Notes on a minibinder for a secondary thiamine-phosphate synthase enzyme

The target was a secondary thiamine-phosphate synthase enzyme, or possibly one domain of it. The site ran along a strand near its N-terminus and included an adjoining loop, a helix and a basic stretch near the C-terminus.

Target sequence: MKTHTEYLYFHTKKKREYIRITDTVEEIVRRSEVREGMVLVSAMHITAGVYVNDAESGLIDDIDQWLESLTPYGAYPRVQWPPPGETGPVTATSAPYRHHETGEDNGDSHLKSMLVHHQVIVPITEGRLDLGTWQQVYYAEFDGQRRKRIVVKVMGA

Starting 64-residue binder: GESRIGRPLRNEDGSLVVRIYDEDGEYVEVPSPNPPPPWAADDSEEFIEATWRIIEDYIDEVEQ

A model of the two together, with the target as the first chain:
């Protein structure tokens, strides 16, 4: 069984970016000389993620808007229950993230990374990433303009 | 492009080159003037910092 490890370094210009890394992961797989196995692509930060989806730019805009609608910057919808002993509708109001009580402003970034998750595993067949036609590997930055790394670990025969 | 991916590559002679990719997959290779010692593992603080200095110096140059 062979293993091969490389790290990719990201210092994005924008707070949120989606960067296609398929070709770079493929280069790492080729360097590993693994023919049959798997590659783990894993973000080493709790405010970044790795996902597989389509590279179409309109879809990337949709993904960004979708994540932002669920976990808006600065504040998010919080459920408000009726006071104890009262009946009434359960409502939602916008409120600051509790994480910001630490002095941070990245509460949404933590949630976005949890929704996207930090890692993917891609099969390796005949020395190549075994991806469907429309599958691309993306690094998702949610709290950019700082030092971030991902680990690419190849395992197999 | 604006996005940067840095990939450190240690040559057989101990030299360090960082490939810095754009979003189209094109890259430049930036050599380290002061590569870490051969025994510095890829996950060592010394190697990581050497890689970051190359990347950040490059970003600063192209954004000037």
């Amino acid at each position: 069984m062979k293993t091969h490890t490389e790290y990719l370094y990201f210092h994005t210009k924008k707070k949120r970016e989606y960067i296609r890394i398929t070709d770079t992961v493929e280069e790492i797989v080729r360097r590993s000389e693994v023919r049959e196995g798997m590659v783990l692509v894993s973000a080493m930060h709790i405010t970044a993620g790795v996902y597989v989806n389509d590279a179409e730019s309109g879809l990337i805009d949709d993904i960004d808007q979708w994540l932002e609608s669920l976990t808006p910057y600065g504040a998010y919808p919080r459920v408000q229950w009726p006071p104890p002993g009262e009946t009434g509708p359960v409502t939602a109001t916008s409120a600051p993230y509790r994480h910001h009580e630490t002095g941070e402003d990245n509460g949404d970034s933590h949630l976005k990374s949890m929704l996207v998750h930090h890692q993917v595993i891609v099969p390796i067949t005949e020395g190549r990433l075994d991806l469907g036609t429309w599958q691309q590997v993306y690094y998702a930055e949610f709290d950019g303009q700082r030092r971030k790394r991902i680990v690419v670990k190849v395992m197999g025969a | 492009g604006e996005s940067r991916i840095g990939r450190p590559l240690r040559n057989e002679d101990g030299s360090l080159v960082v490939r810095i990719y754009d979003e189209d997959g094109e890259y430049v290779e930036v050599p380290s003037p002061n590569p870490p010692p051969p025994w510095a593992a890829d996950d060592s603080e010394e190697f990581i910092e050497a890689t970051w200095r190359i990347i950040e110096d490059y970003i600063d140059e192209v954004e000037q």

The binder laid its first strand beside target Y7 to H11, with its own helix also covering that stretch. All structures and binding outcomes here were computed, not measured. Each candidate carried swaps in the binder and was compared with the running best, initially the starting design.

1. E2R/W39A sharply reduced predicted binding, leaving no reliable model of the complex. Binder E2 had rested against target K13, where arginine might be repelled. Binder W39 had no consistent target contact but could have supported the fold, so either swap might have been responsible.

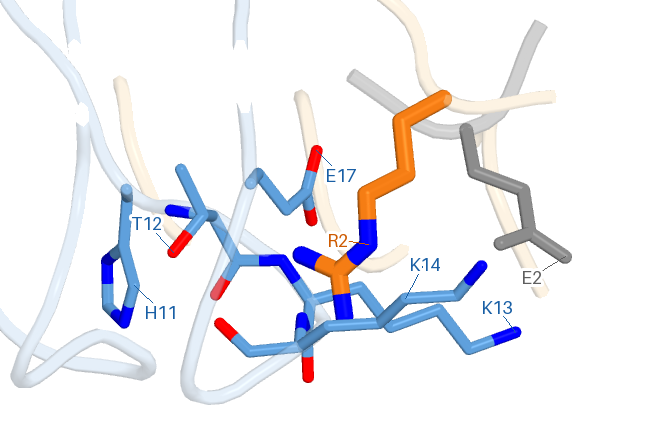
E2R overlaid on the earlier pose near target K13, with the old side chain gray, the new one orange and target residues blue. Each close-up shows one of several predicted models, with close polar atoms joined by dashes; a bond that most other predictions lack is treated as absent in the text.

2. I5W/W52Q made a far poorer predicted binder, which could not be placed with confidence. Binder I5 had nestled against target L8, F10 and I19, while binder W52 had spanned target Y9, F10, R147 and K148. Tryptophan may have crowded the first patch, or glutamine left the second uncovered.

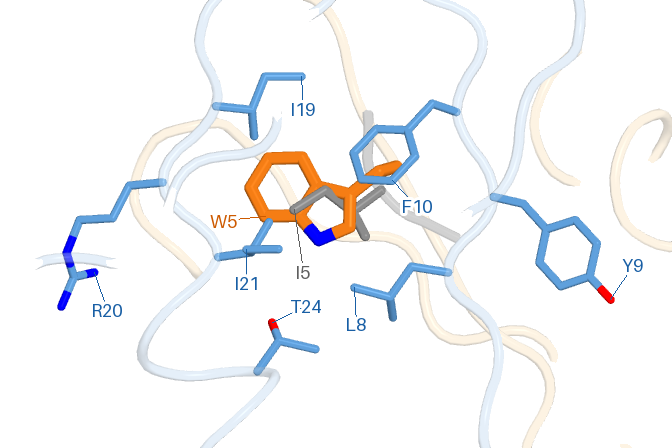
I5W beside target L8, F10 and I19.

3. With Y21R, computed binding went down steeply and the pose became uncertain. The binder's tyrosine had lain against target T24 and E27, hydrogen bonding to the latter. Arginine could in principle pair with E27, so the loss suggested that the ring mattered, for packing or for the binder's fold.

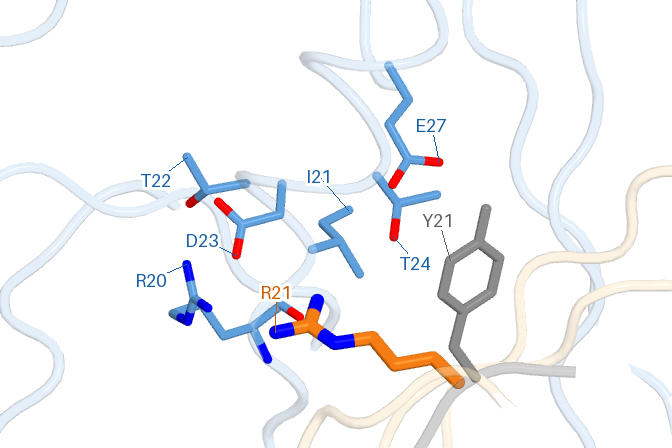
Y21R overlaid on the earlier pose near target T24 and E27.

4. R7K/I55Y was predicted to weaken binding greatly, and no dependable pose emerged. Binder R7 had formed salt bridges with target E6 and E27, and binder I55 had touched target Y9. Lysine preserved the charge, making crowding by the new tyrosine plausible but unproven.

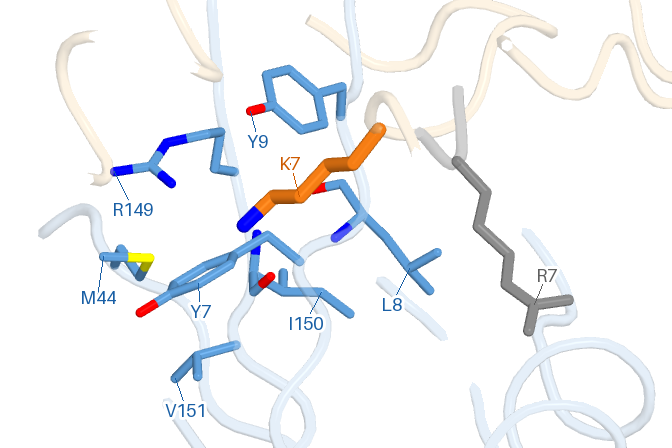
R7K overlaid on the earlier pose, with target Y7, L8 and Y9.

5. Predicted affinity fell a long way with D42P/I48V, and the binder's placement was unresolved. Binder D42 had leaned on target Y7, and binder I48 on target R149. Proline could have distorted the loop, or the shorter valine loosened the helix contact.

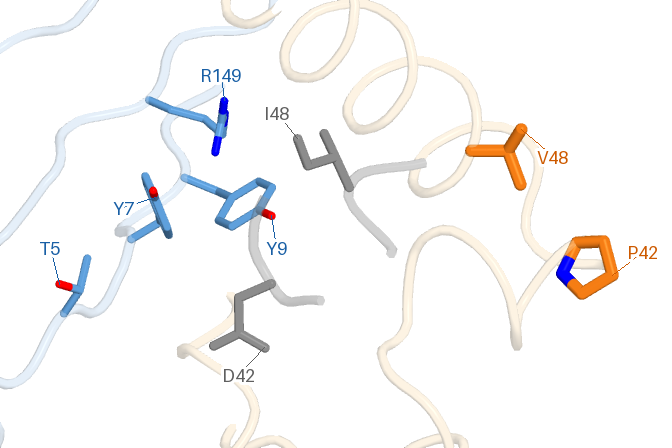
D42P and I48V overlaid on the earlier pose near target Y7 and R149.

6. G6K/D43T greatly reduced predicted binding and gave no trustworthy pose. Binder G6 had shared a backbone hydrogen bond with target Y9, and binder D43 had touched target Y7. There may have been no room for lysine where the strands paired, though the loop swap could also have contributed.

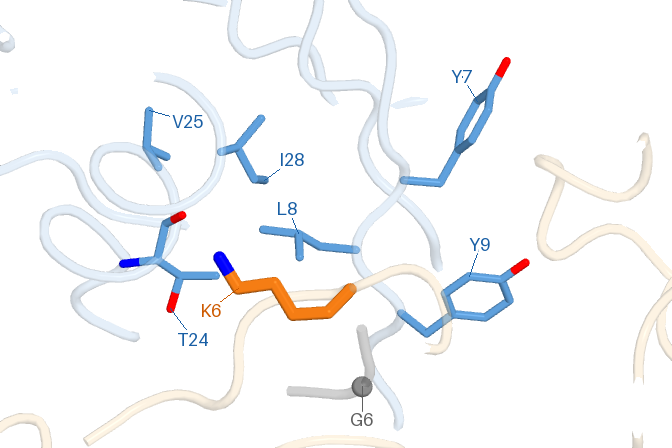
G6K overlaid on the earlier pose near target Y7, L8 and Y9.

7. R7A/E63D left predicted binding essentially unchanged, and was not kept. Alanine gave up the salt bridges to target E6 and E27, but also removed a positive charge near target R31. Binder D63 paired with target K13, and binder L9 reached target R31. The arginine's bridges therefore seemed dispensable, or at least replaceable.

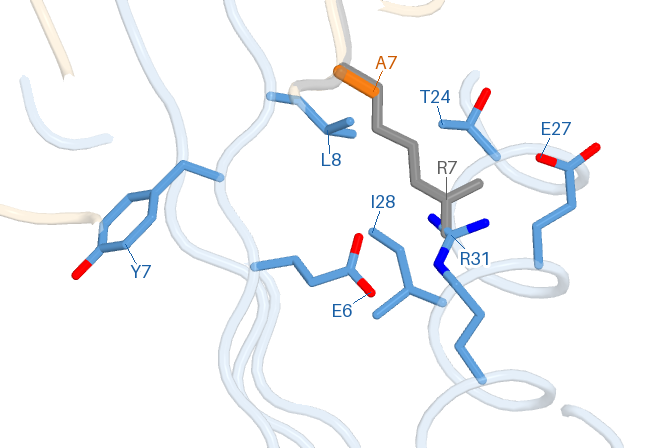
R7A among target E6, L8, E27 and R31.

8. For R7E/I48M, computed binding went down markedly. Binder E7 bridged to target R31 but sat close to the like-charged target E6, and binder Y21 lost its hydrogen bond to target E27. Binder M48 still met target R149 and also reached Y9. An acid may have suited this partly acidic patch poorly, although its effect was not isolated.

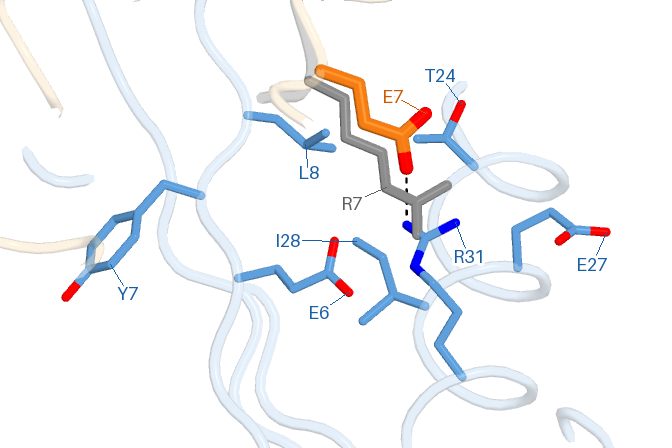
R7E among target E6, L8, E27 and R31.

9. E2I/I59E was a much poorer predicted binder, with no settled pose. Binder E2 had contacted target K13, and binder I59 had covered target H11. Trading that nonpolar cover for a charge may have been costly, but the swaps could not be separated.

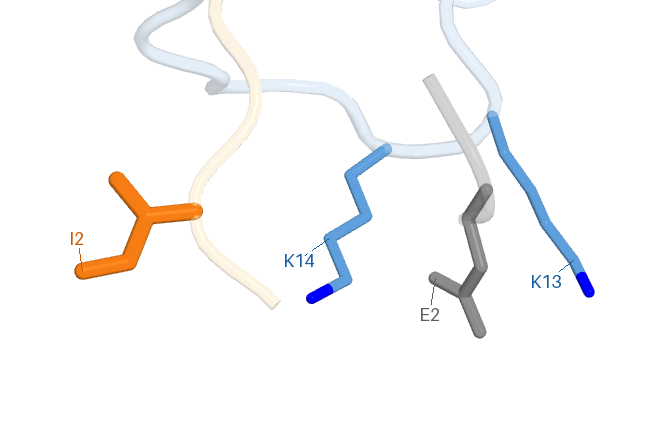
E2I overlaid on the earlier pose near target K13 and K14.

10. Y21P was predicted to weaken binding severely. The position lost its contacts with target T24 and E27, and binder I5 came away from target L8. Proline lacks both the aromatic ring and a backbone NH, so it probably disturbed the binder's second strand as well.

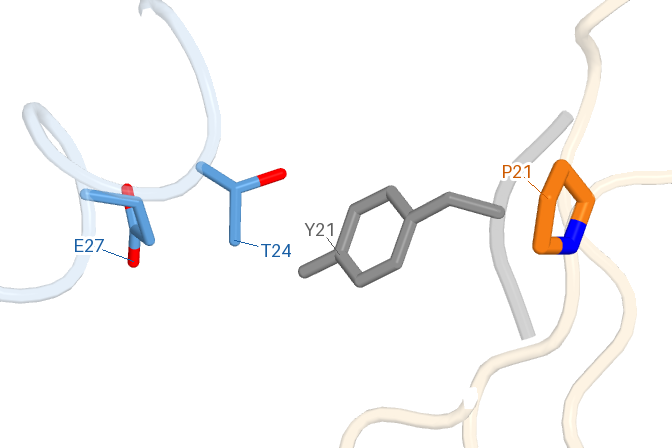
Y21P near target T24 and E27.

11. With I5V/R7L, predicted affinity rose substantially, and this candidate became the running best. Binder V5 kept the packing against target L8, F10 and I19. Binder L7 stayed on target L8, with neither the salt bridges nor the charge near target R31. Binder R4 gained a backbone hydrogen bond to target H11, and binder S3 engaged target T12 and the K13 backbone. Compact nonpolar side chains apparently let the strands pair over a longer stretch.

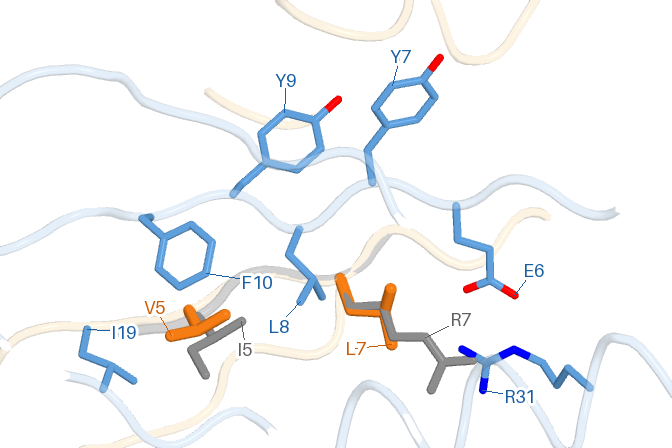
R7L and I5V against target L8, F10 and I19, with E6 and R31 nearby.

12. G6T/E56Q reduced predicted binding by a wide margin. Binder T6 still hydrogen bonded to the target Y9 backbone, but binder R4 lost its bond to target H11 and binder V5 left target I19. Binder Q56 gave up the salt bridge to target R147. A displaced strand, the missing charge or both could have explained the drop.

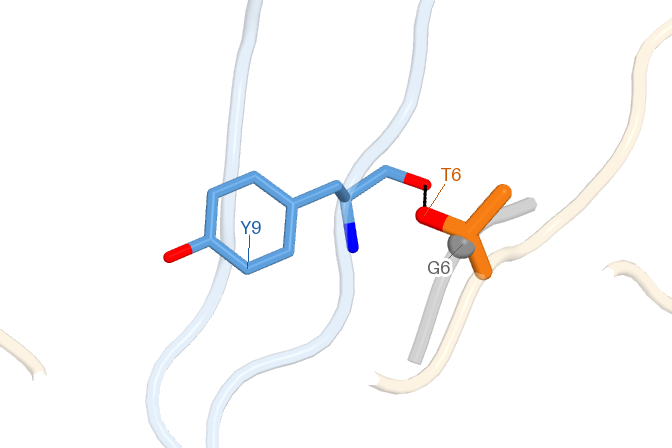
G6T beside target Y9.

13. Computed binding went down with E2S. Both the binder's glutamate and the new serine only grazed target K13, so the contacts did not explain the result.

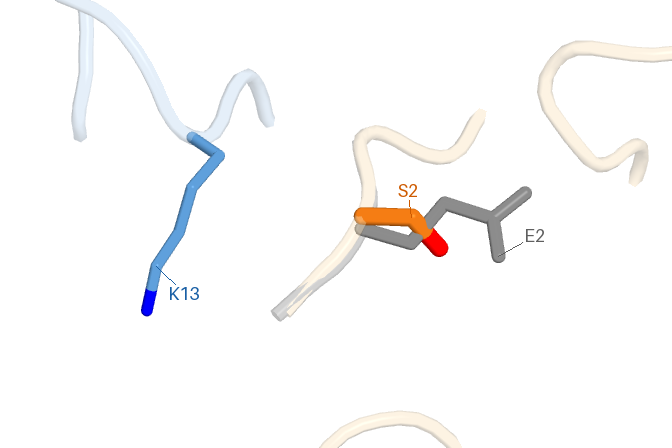
E2S near target K13.

14. Predicted binding was about the same after E2R/V5I, and the running best stood. Binder R2 only brushed target K13, while binder I5 met target L8 and F10 but not I19. Restoring isoleucine at little apparent cost hinted that L7 drove the gain in candidate 11, though the second swap clouded that comparison.

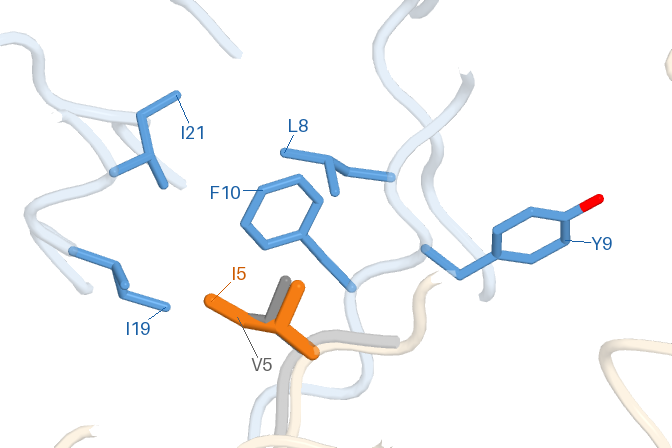
V5I near target L8, F10 and I19.

15. R4Y improved predicted binding and was carried forward as the running best. The backbone hydrogen bond to target H11 persisted, and binder E23 gained a salt bridge to target K13. Tyrosine favors strands and removed a positive charge near that lysine, either of which might have helped.

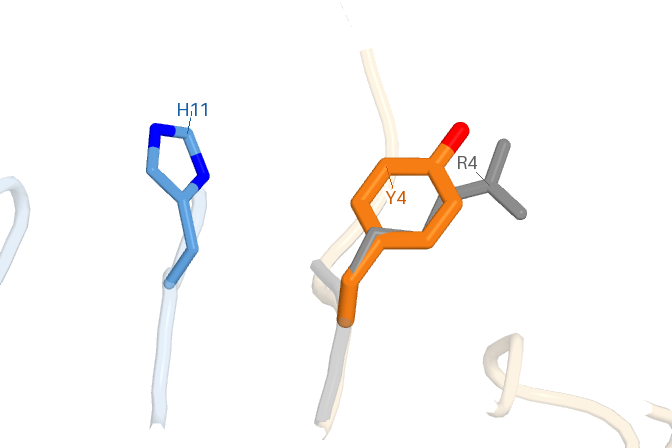
R4Y beside target H11.

16. D42Y made no real difference to predicted affinity and was set aside. The binder's tyrosine rested on target Y7 as the aspartate had, suggesting that this loop contact did not depend on charge or small size.

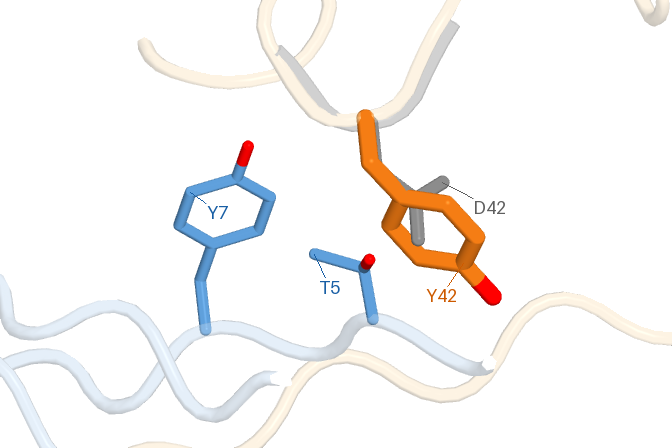
D42Y near target T5 and Y7.

17. L9A/W52R was predicted to weaken binding drastically, and no credible pose remained. Binder L9 had only skimmed target E6 and R31, whereas binder W52 had covered target Y9, F10, R147 and K148. Losing that broad ring, as in candidate 2, seemed the likelier cause, especially with arginine facing basic residues, but neither candidate tested it alone.

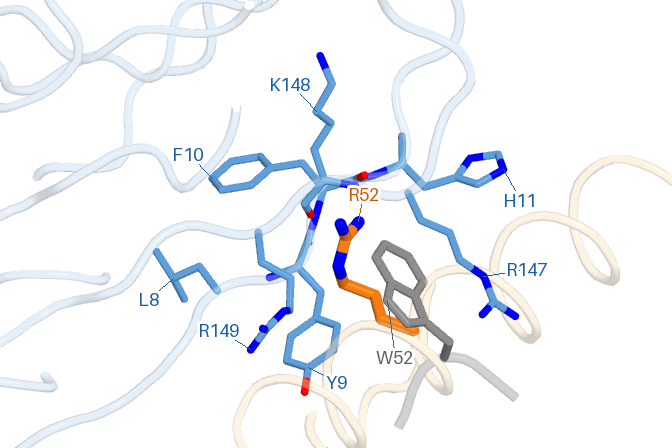
W52R overlaid on the earlier pose near target Y9, F10, R147 and K148.

18. Y4E produced a far poorer predicted binder. The backbone hydrogen bond to target H11 disappeared, and binder E63 replaced binder E23 as the partner of target K13. Glutamate, less suited to strands than tyrosine or arginine, may have frayed this end of the pairing.

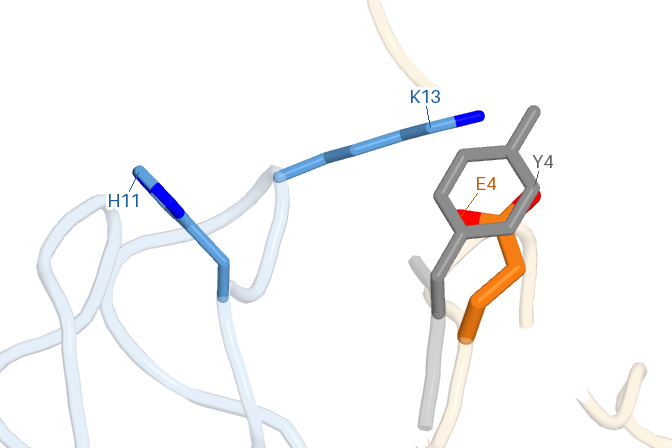
Y4E near target H11 and K13.

19. Predicted affinity fell heavily with I48D. The binder's aspartate gained a salt bridge to target R149 and a hydrogen bond to target Y9, while binder D42 lost touch with target Y7. The new polar bonds probably could not repay the cost of shielding a charge from water and giving up nonpolar packing.

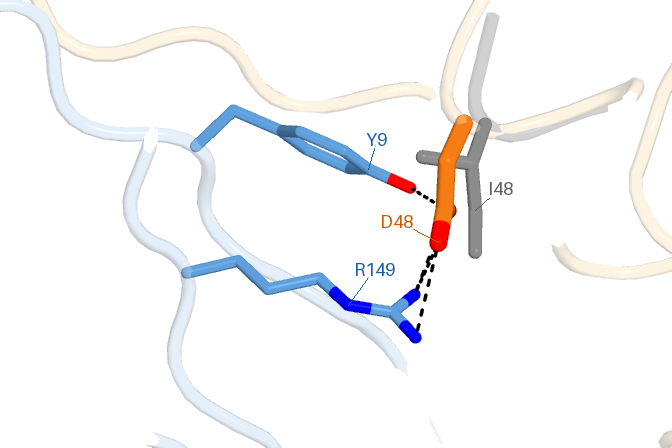
I48D beside target Y9 and R149.

The best design overall was candidate 15, carrying R4Y/I5V/R7L. It had a confidently modelled interface and was a much better predicted binder than the start.

Final sequence: GESYVGLPLRNEDGSLVVRIYDEDGEYVEVPSPNPPPPWAADDSEEFIEATWRIIEDYIDEVEQ

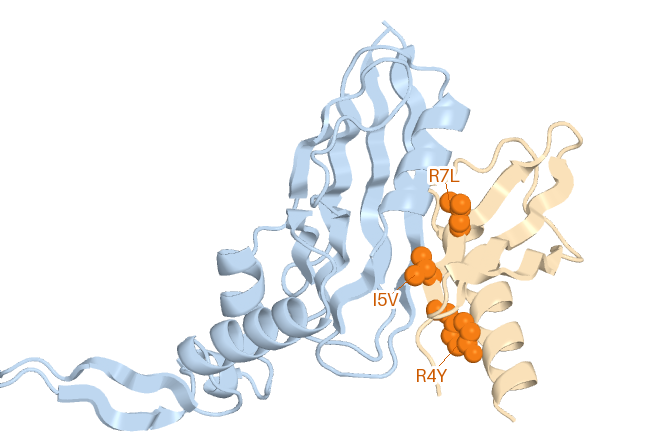
The whole final complex, with the target pale blue, the binder pale orange and the side chains changed from the start as orange spheres.

For this target, the predictions favored a binder strand paired through its backbone with target Y9 and H11. That strand did best with tyrosine at position 4, glycine at 6, and valine or isoleucine at 5 and leucine at 7 against the nonpolar patch around target L8. On the binder's helix, they favored nonpolar I48, the broad ring of W52, and I55 and I59 over target Y9 and H11, with acidic E49 and E56 facing target R147. Much of the helix evidence came from paired swaps and was less certain. Binder Y21 appeared worth keeping, although it was not among the final model's main contacts, while position 42 accepted aspartate or tyrosine.

The predictions argued against acids at binder positions 4 and 48, serine at 2, and arginine or proline at 21. More tentatively, they disfavored an acid at 7, added bulk at 5 or 6, and replacing W52. Extra salt bridges were no guarantee of better predicted binding when they came at the expense of strand pairing or nonpolar packing.